# Antibody mutants against beta-L-arabinobiosidase

The target is beta-L-arabinobiosidase (HypBA2) from Bifidobacterium longum subsp. longum, possibly a single domain of it. The binder is an antibody Fv.

Target: TNVDSASKSTTNVAKDADVTGTTYAEKDTNYPAKNAVDGKTVMESFWGTKGSENKTDTLNIKFKDGKQKIDDIRLYFYQSSSSQTISGYAEPANYKLEYQKDDGTWAPIADQVRTPNYAGANYNRIQFTPVETTTIRVTFTPQAGMAVGVKEIEAYNT

Starting design: VH: QVQLVQSGAEVKKPGASVKVSCKAFGYTFTSYFLHWVRQAPGQGLEWVGWIIPNSGNTNYAQKFQGRVTMTRDTSISTAYMELSRLRSDDTAVYYCARIWNKWEAFDIWGQGTMVTVSS VL: DIQMTQSPSSVSASVGDRVTIACRASESISSSLNWYQQRPGKAPQLLIYAASYLQSGVPSRFSGSGSGTDFTLTINSLQPEDFATYYCQQLWYYPYTFGGGTKLEIK

Structure prediction before any mutation:
Amino acid sequence: TNVDSASKSTTNVAKDADVTGTTYAEKDTNYPAKNAVDGKTVMESFWGTKGSENKTDTLNIKFKDGKQKIDDIRLYFYQSSSSQTISGYAEPANYKLEYQKDDGTWAPIADQVRTPNYAGANYNRIQFTPVETTTIRVTFTPQAGMAVGVKEIEAYNT
Amino acid sequence: QVQLVQSGAEVKKPGASVKVSCKAFGYTFTSYFLHWVRQAPGQGLEWVGWIIPNSGNTNYAQKFQGRVTMTRDTSISTAYMELSRLRSDDTAVYYCARIWNKWEAFDIWGQGTMVTVSS
Amino acid sequence: DIQMTQSPSSVSASVGDRVTIACRASESISSSLNWYQQRPGKAPQLLIYAASYLQSGVPSRFSGSGSGTDFTLTINSLQPEDFATYYCQQLWYYPYTFGGGTKLEIK
């Protein structure tokens, strides 16, 4: 078995991240932002934006172990087509990924390859030119009349 | 070749409807949102709305809500925009445009369809 | 709606000149701003995405900068083929509004 590859390809550095700074993080006590980083991709554990009056909402992920090199983000969305869905949630119309530079300013993550190209049901993989950062944030634009649910965000160095 | 090819020019009277088609070539039609943008003669660009080809879900600018319908037929990789109750100020070139693979920009535009509304 | 204010509305410049075009958003859009070139009778073409990233195949004389509300397109050493109208567009939130355009005339 290849144990050493686990630290590069299987270590999710977003797990148990500090989600302080997330917009609309605590309005619904059943679906708080920490659910997006708890390591669970089940339908019962997600961050939900239902009831938000914001045009967009941003999930803020500060890595627990400080600065990390990452090149691979995985997003798992709550989807309305599931037989166990809560009404009013659908995949976002768009999502924008940013990382925090050493001077505290934000930059977009460049050169992304998305699989699928737009937010797909459940699993979405985003590969990019590696960045070194303590913090990422993802800003979600909802589909008209819908809220966004994020079951998990993961970050890797692959 | 990645391209979007639109239907030909239309001349309509006020109160009529127009339906513009946009056929995709060279890429997986259901993998990208398709947007509609219009441009009145001598004027700037105005976003009309989007359609998600895989689901058929749409979002329209409030200005067009109630008058525009966007549909698609995935079997022929074609999107449609229908605008009803036409007025003279709907005279414009109508473009379809794809969100680029990086999802942040319209990288492929159709050639445009001139719709003229006149009495 | 997010309003995009573009200035100047037109500019006349000579081959070899540097031209700067400004775009201001009515609220923060982070870096979610694109620049397009539209030649007469043609569909718009993407120049710059995410405020500062050059689209493949676009000459290096084009550059973009800014974040938040204030953005700039710069064209260094103008060429005859740069005669066109330039538009900024925000993709922060729908409706995805455009600036009013800047018509560049080469003299």

The target site spans strands bearing N94, K96, E98, P108 and R114, and loops bearing K55, I109 to Q112, N117 and Y118. Numbering is sequential along each chain, and binder residues are marked heavy or light. All structures and outcomes here are computed, not measured.

## Mutant 1

Might light L to K at position 91 be expected to weaken binding?

Result: Yes, far poorer binding is expected. In CDR-L3, light L91 makes a backbone hydrogen bond to target K96, whereas the mutant has no reliable docking. A positive charge beside that target lysine may be repelled.

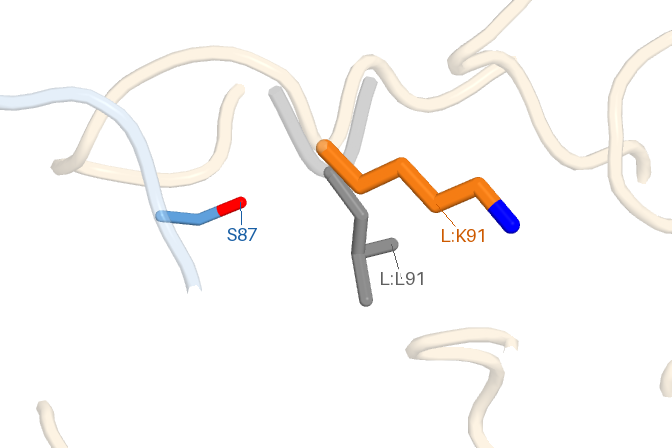
Light L to K at 91, overlaid on the mutant's pose, with the old side chain gray, the new orange and target S87 blue. In every panel, a dashed line is a polar contact in that particular model; the text goes by what most predictions agree on, which may be fewer bonds.

## Mutant 2

Is light S to V at position 31 likely to make the binder stickier?

Result: No, predicted binding is about the same, and serine stays. Either residue at this CDR-L1 position rests against target P108, so extra hydrophobic surface seems to add little. Elsewhere, heavy T30, Y32 and F33 lose contacts with target N117 or Y118.

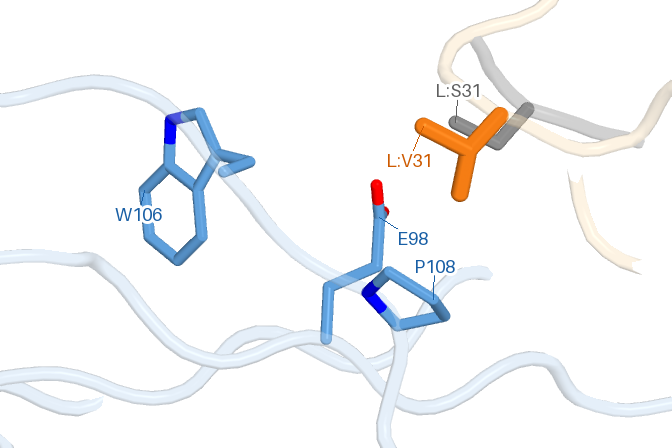
Light S to V at 31, with target E98, W106 and P108.

## Mutant 3

Hypothetically, would light L to T at position 91 make binding worse or better?

Result: Far better, by prediction, and the mutation is kept. The backbone hydrogen bond to target K96 persists, while heavy W103 gains a hydrogen bond to the target I109 backbone and light Y49 meets target A110. The smaller, uncharged threonine may let neighbouring loops settle against the target.

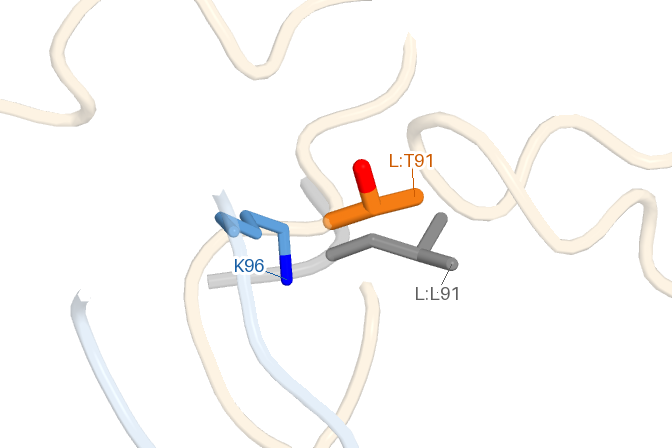
Light L to T at 91, with target K96.

## Mutant 4

Would a mutant with light S to N at position 31 bind less well than the best design so far?

Result: Yes, it is predicted to bind far less well. Light S31 lies against target P108, but with asparagine the binder cannot be placed with confidence. Since valine is tolerated, the longer polar amide may fit badly, though the contacts do not establish why.

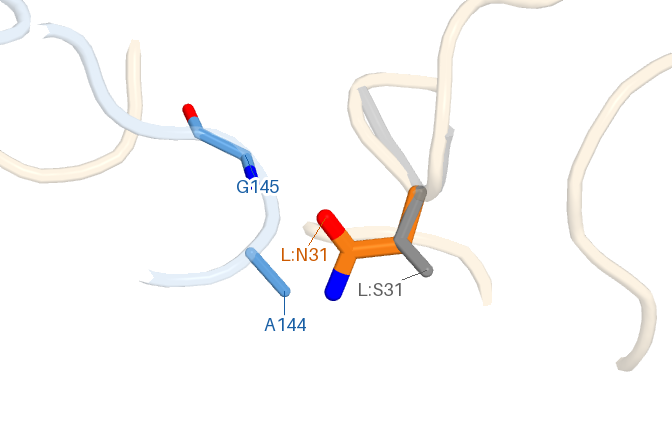
Light S to N at 31, overlaid on the mutant's pose, with target A144 and G145.

## Mutant 5

What is the verdict on light Y to I at position 94: a help, a hindrance or neither?

Result: Neither, really, in modelled binding, so tyrosine stays. Light Y94 in CDR-L3 sits against target T141, whereas isoleucine only grazes target K55. Heavy Y32 shifts from target N117 to Y118, and heavy W50 and I52 reach target T141 and Q143. These gains may offset lost contacts with target I109 and A110.

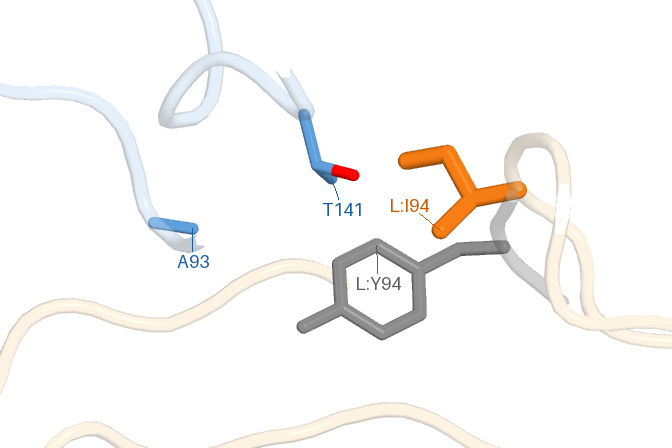
Light Y to I at 94, with target A93 and T141.

## Mutant 6

Might light W to M at position 92 be expected to weaken binding?

Result: Yes, much poorer binding is expected, and tryptophan stays. Its ring in CDR-L3 covers target K96 and T139, and the mutant yields no dependable complex. Flexible, nonpolar methionine may suit this polar patch poorly, but that does not show that a ring is required.

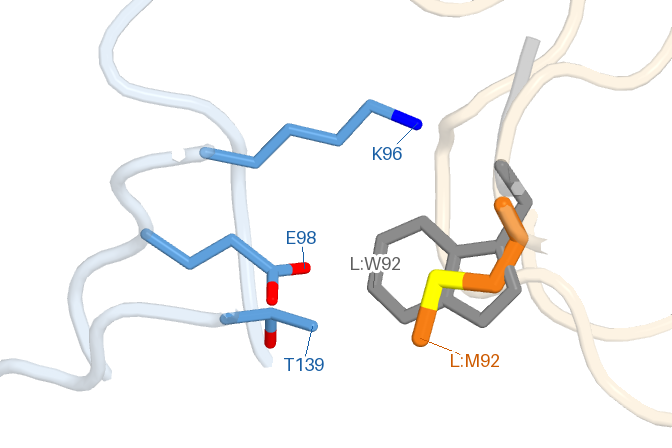
Light W to M at 92, with target K96, E98 and T139.

## Mutant 7

Are heavy N to Q at position 101 and heavy W to I at position 103 together likely to make the binder stickier?

Result: No, it is predicted to be far less sticky, and neither is kept. In CDR-H3, heavy N101 contacts target R114, while heavy W103 lies against target K96, E98 and P108 and hydrogen-bonds to the I109 backbone. The mutant's placement is uncertain. Isoleucine lacks a side-chain hydrogen-bond donor, which may matter, but the two mutations' effects cannot be separated.

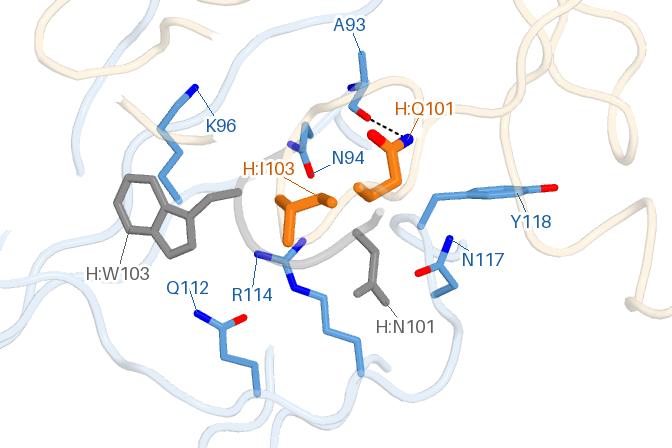
Heavy N to Q at 101 and W to I at 103, with target residues including K96, Q112 and R114.

## Mutant 8

Hypothetically, would heavy E to N at position 104 plus light S to K at position 30 make binding worse or better?

Result: Far worse, as computed, so both are dropped. Heavy E104 in CDR-H3 touches and hydrogen-bonds to target N94, and light S30 in CDR-L1 hydrogen-bonds to target E98. No convincing arrangement emerges for the mutant. Both mutations make the binder more positive near a site with several basic residues, so either could contribute.

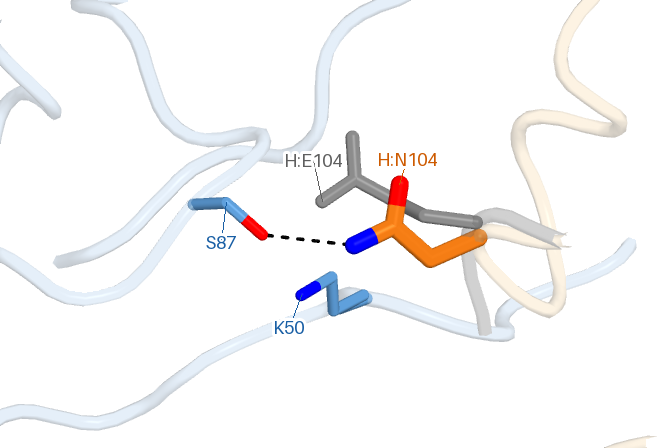
Heavy E to N at 104, overlaid on the mutant's pose, with target K50 and S87.

## Mutant 9

Would a mutant with heavy N to H at position 101 and heavy W to Y at position 103 bind less well than the best design so far?

Result: No, it is predicted to bind better, and both carry forward. Heavy 101 trades packing against target R114 for N117 and Y118. Heavy Y103 replaces tryptophan's contacts with a hydrogen bond to the target D111 backbone, and heavy K102 gains one to the target Q112 backbone. Light Y49 and A50 lose contacts. Polar rings may suit these target loops, though neither mutation can be credited alone.

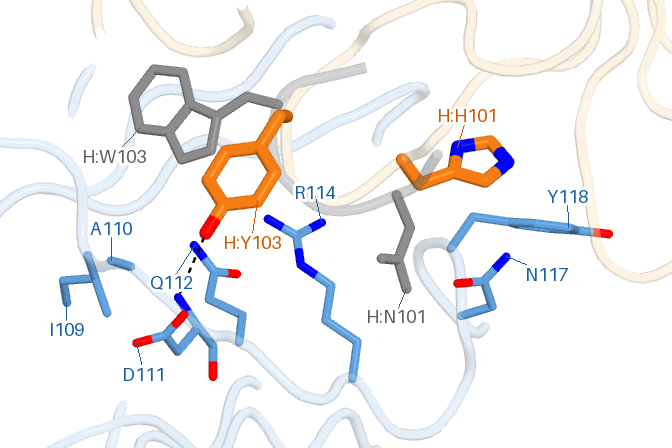
Heavy N to H at 101 and W to Y at 103, with target I109 to Q112, R114, N117 and Y118.

## Mutant 10

Is heavy N to D at position 57 a help, a hindrance or neither?

Result: A large hindrance to predicted binding, so asparagine stays. Heavy N57 in CDR-H2 hydrogen-bonds to target Q143, and with aspartate no trustworthy docking remains. The two are similar in shape, so the new negative charge is a plausible cause.

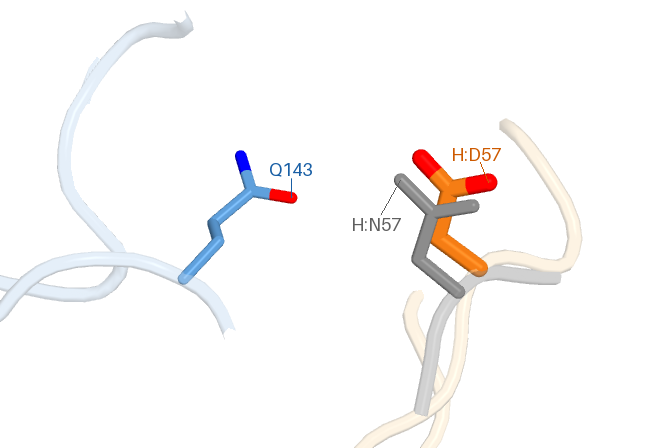
Heavy N to D at 57, with target Q143.

## Mutant 11

Might light Y to R at position 93 be expected to weaken binding?

Result: Yes, far poorer binding is expected, and tyrosine stays. Light Y93 in CDR-L3 leans on target K55, while the mutant has no well-defined fit. An aromatic ring can lie along a lysine's hydrocarbon chain, whereas arginine probably repels its charged tip.

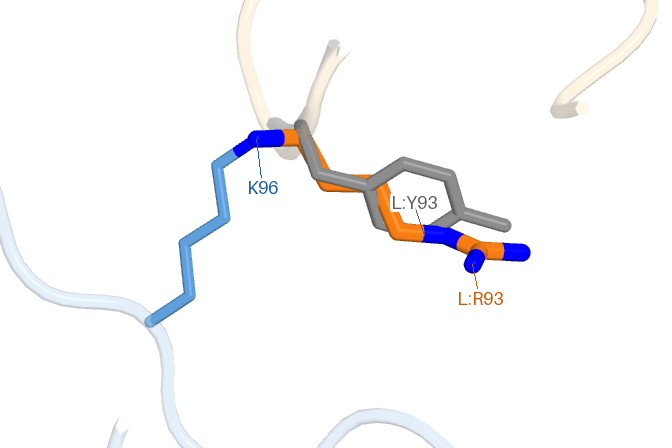
Light Y to R at 93, overlaid on the mutant's pose, with target K96.

## Mutant 12

Is heavy K to A at position 102 likely to make the binder stickier?

Result: Yes, it is predicted to be stickier, and alanine is kept. This CDR-H3 residue loses its hydrogen bond to the target Q112 backbone but still nestles against Q112 and R114. Heavy Y103 gains packing against target Q112 and hydrogen bonds to the I109 and Q112 backbones. Removing a long, positive side chain near target R114 may let the loop seat better, outweighing the lost contacts of heavy F33 with target A93 and heavy N57 with target Q143.

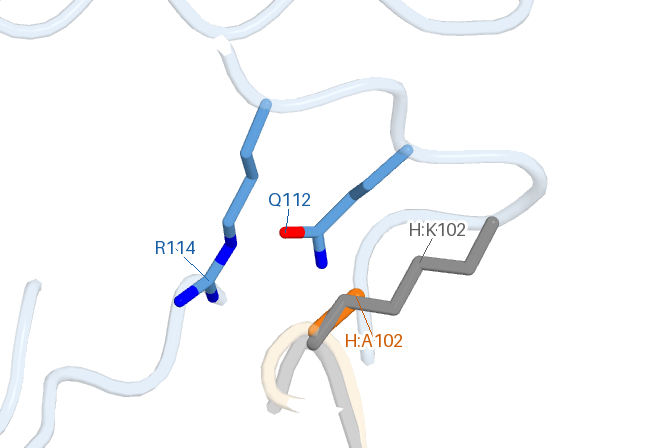
Heavy K to A at 102, with target Q112 and R114.

## Mutant 13

Hypothetically, would light W to D at position 92 make binding worse or better?

Result: Neither, by prediction, so tryptophan stays. Its backbone hydrogen bond to target K96 and packing against K96 and T139 give way to glancing contacts with target T56, K96 and T141. Heavy F33 and E104 gain contacts while light S32 and Y53 lose theirs. Attraction to target K96, which methionine cannot offer, may compensate for the missing ring, although no salt bridge appears.

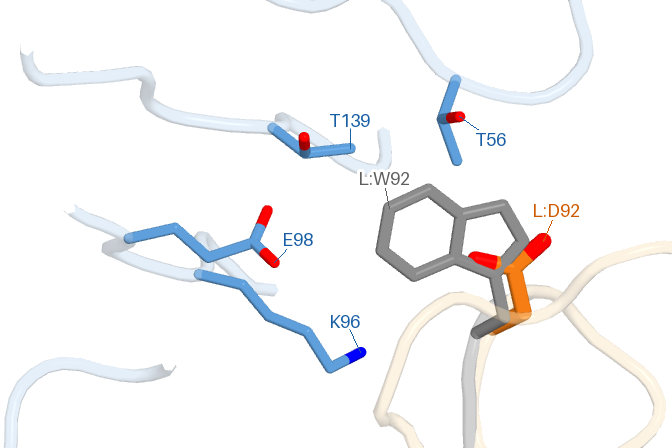
Light W to D at 92, with target T56, K96, E98 and T139.

## Mutant 14

Would a mutant with light S to K at position 30 bind less well than the best design so far?

Result: Yes, it is predicted to bind less well, and serine stays. The hydrogen bond to target E98 disappears, and lysine presses against target R137, where like charges probably repel. Light S32 also leaves target K96, although heavy Y103 and light Y93 add contacts. This mutation may therefore explain part of mutant 8's decline.

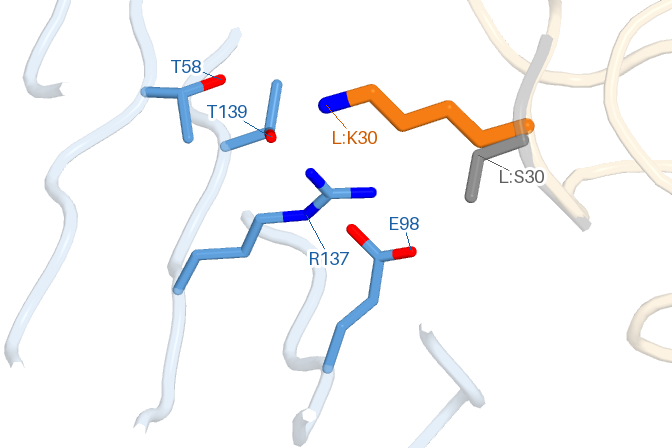
Light S to K at 30, with target T58, E98, R137 and T139.

## What this target wants from a binder

The best design overall is mutant 12, predicted to bind far better than the start. It carries light L to T at position 91, with heavy N to H at 101, K to A at 102 and W to Y at 103.

Final design: VH: QVQLVQSGAEVKKPGASVKVSCKAFGYTFTSYFLHWVRQAPGQGLEWVGWIIPNSGNTNYAQKFQGRVTMTRDTSISTAYMELSRLRSDDTAVYYCARIWHAYEAFDIWGQGTMVTVSS VL: DIQMTQSPSSVSASVGDRVTIACRASESISSSLNWYQQRPGKAPQLLIYAASYLQSGVPSRFSGSGSGTDFTLTINSLQPEDFATYYCQQTWYYPYTFGGGTKLEIK

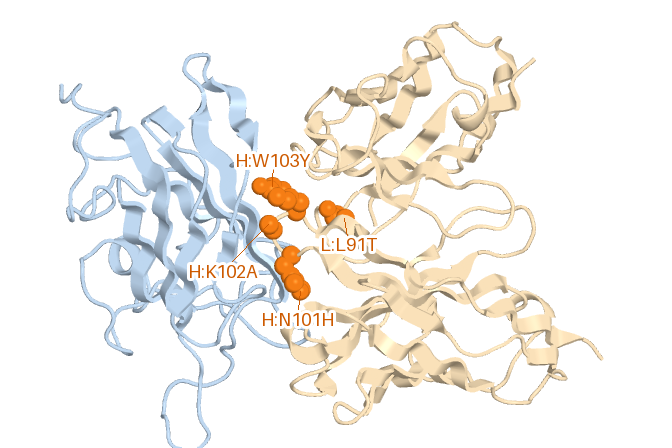
The final complex, with the target pale blue, the binder pale orange and side chains that differ from the start as orange spheres.

In the heavy chain, the predictions favor the polar rings H101 and Y103, tested only as a pair, around a small, neutral residue at 102. Together these engage the target's backbone from I109 to R114 and reach N117 and Y118, supported there by heavy T30, Y32, F33 and I52.

In the light chain, they favor small, uncharged threonine at 91 beside target K96, serine at 30 bonding to target E98, and tyrosine at 93 against target K55. Light 31 accepts serine or valine, 94 tyrosine or isoleucine, and 92 tryptophan or aspartate.

Above all, the predictions favor avoiding new positive charge at light 30, 91 and 93, near target R137, K96 and K55. They also disfavor light N31, light M92, heavy D57 and the heavy Q101 and I103 pair.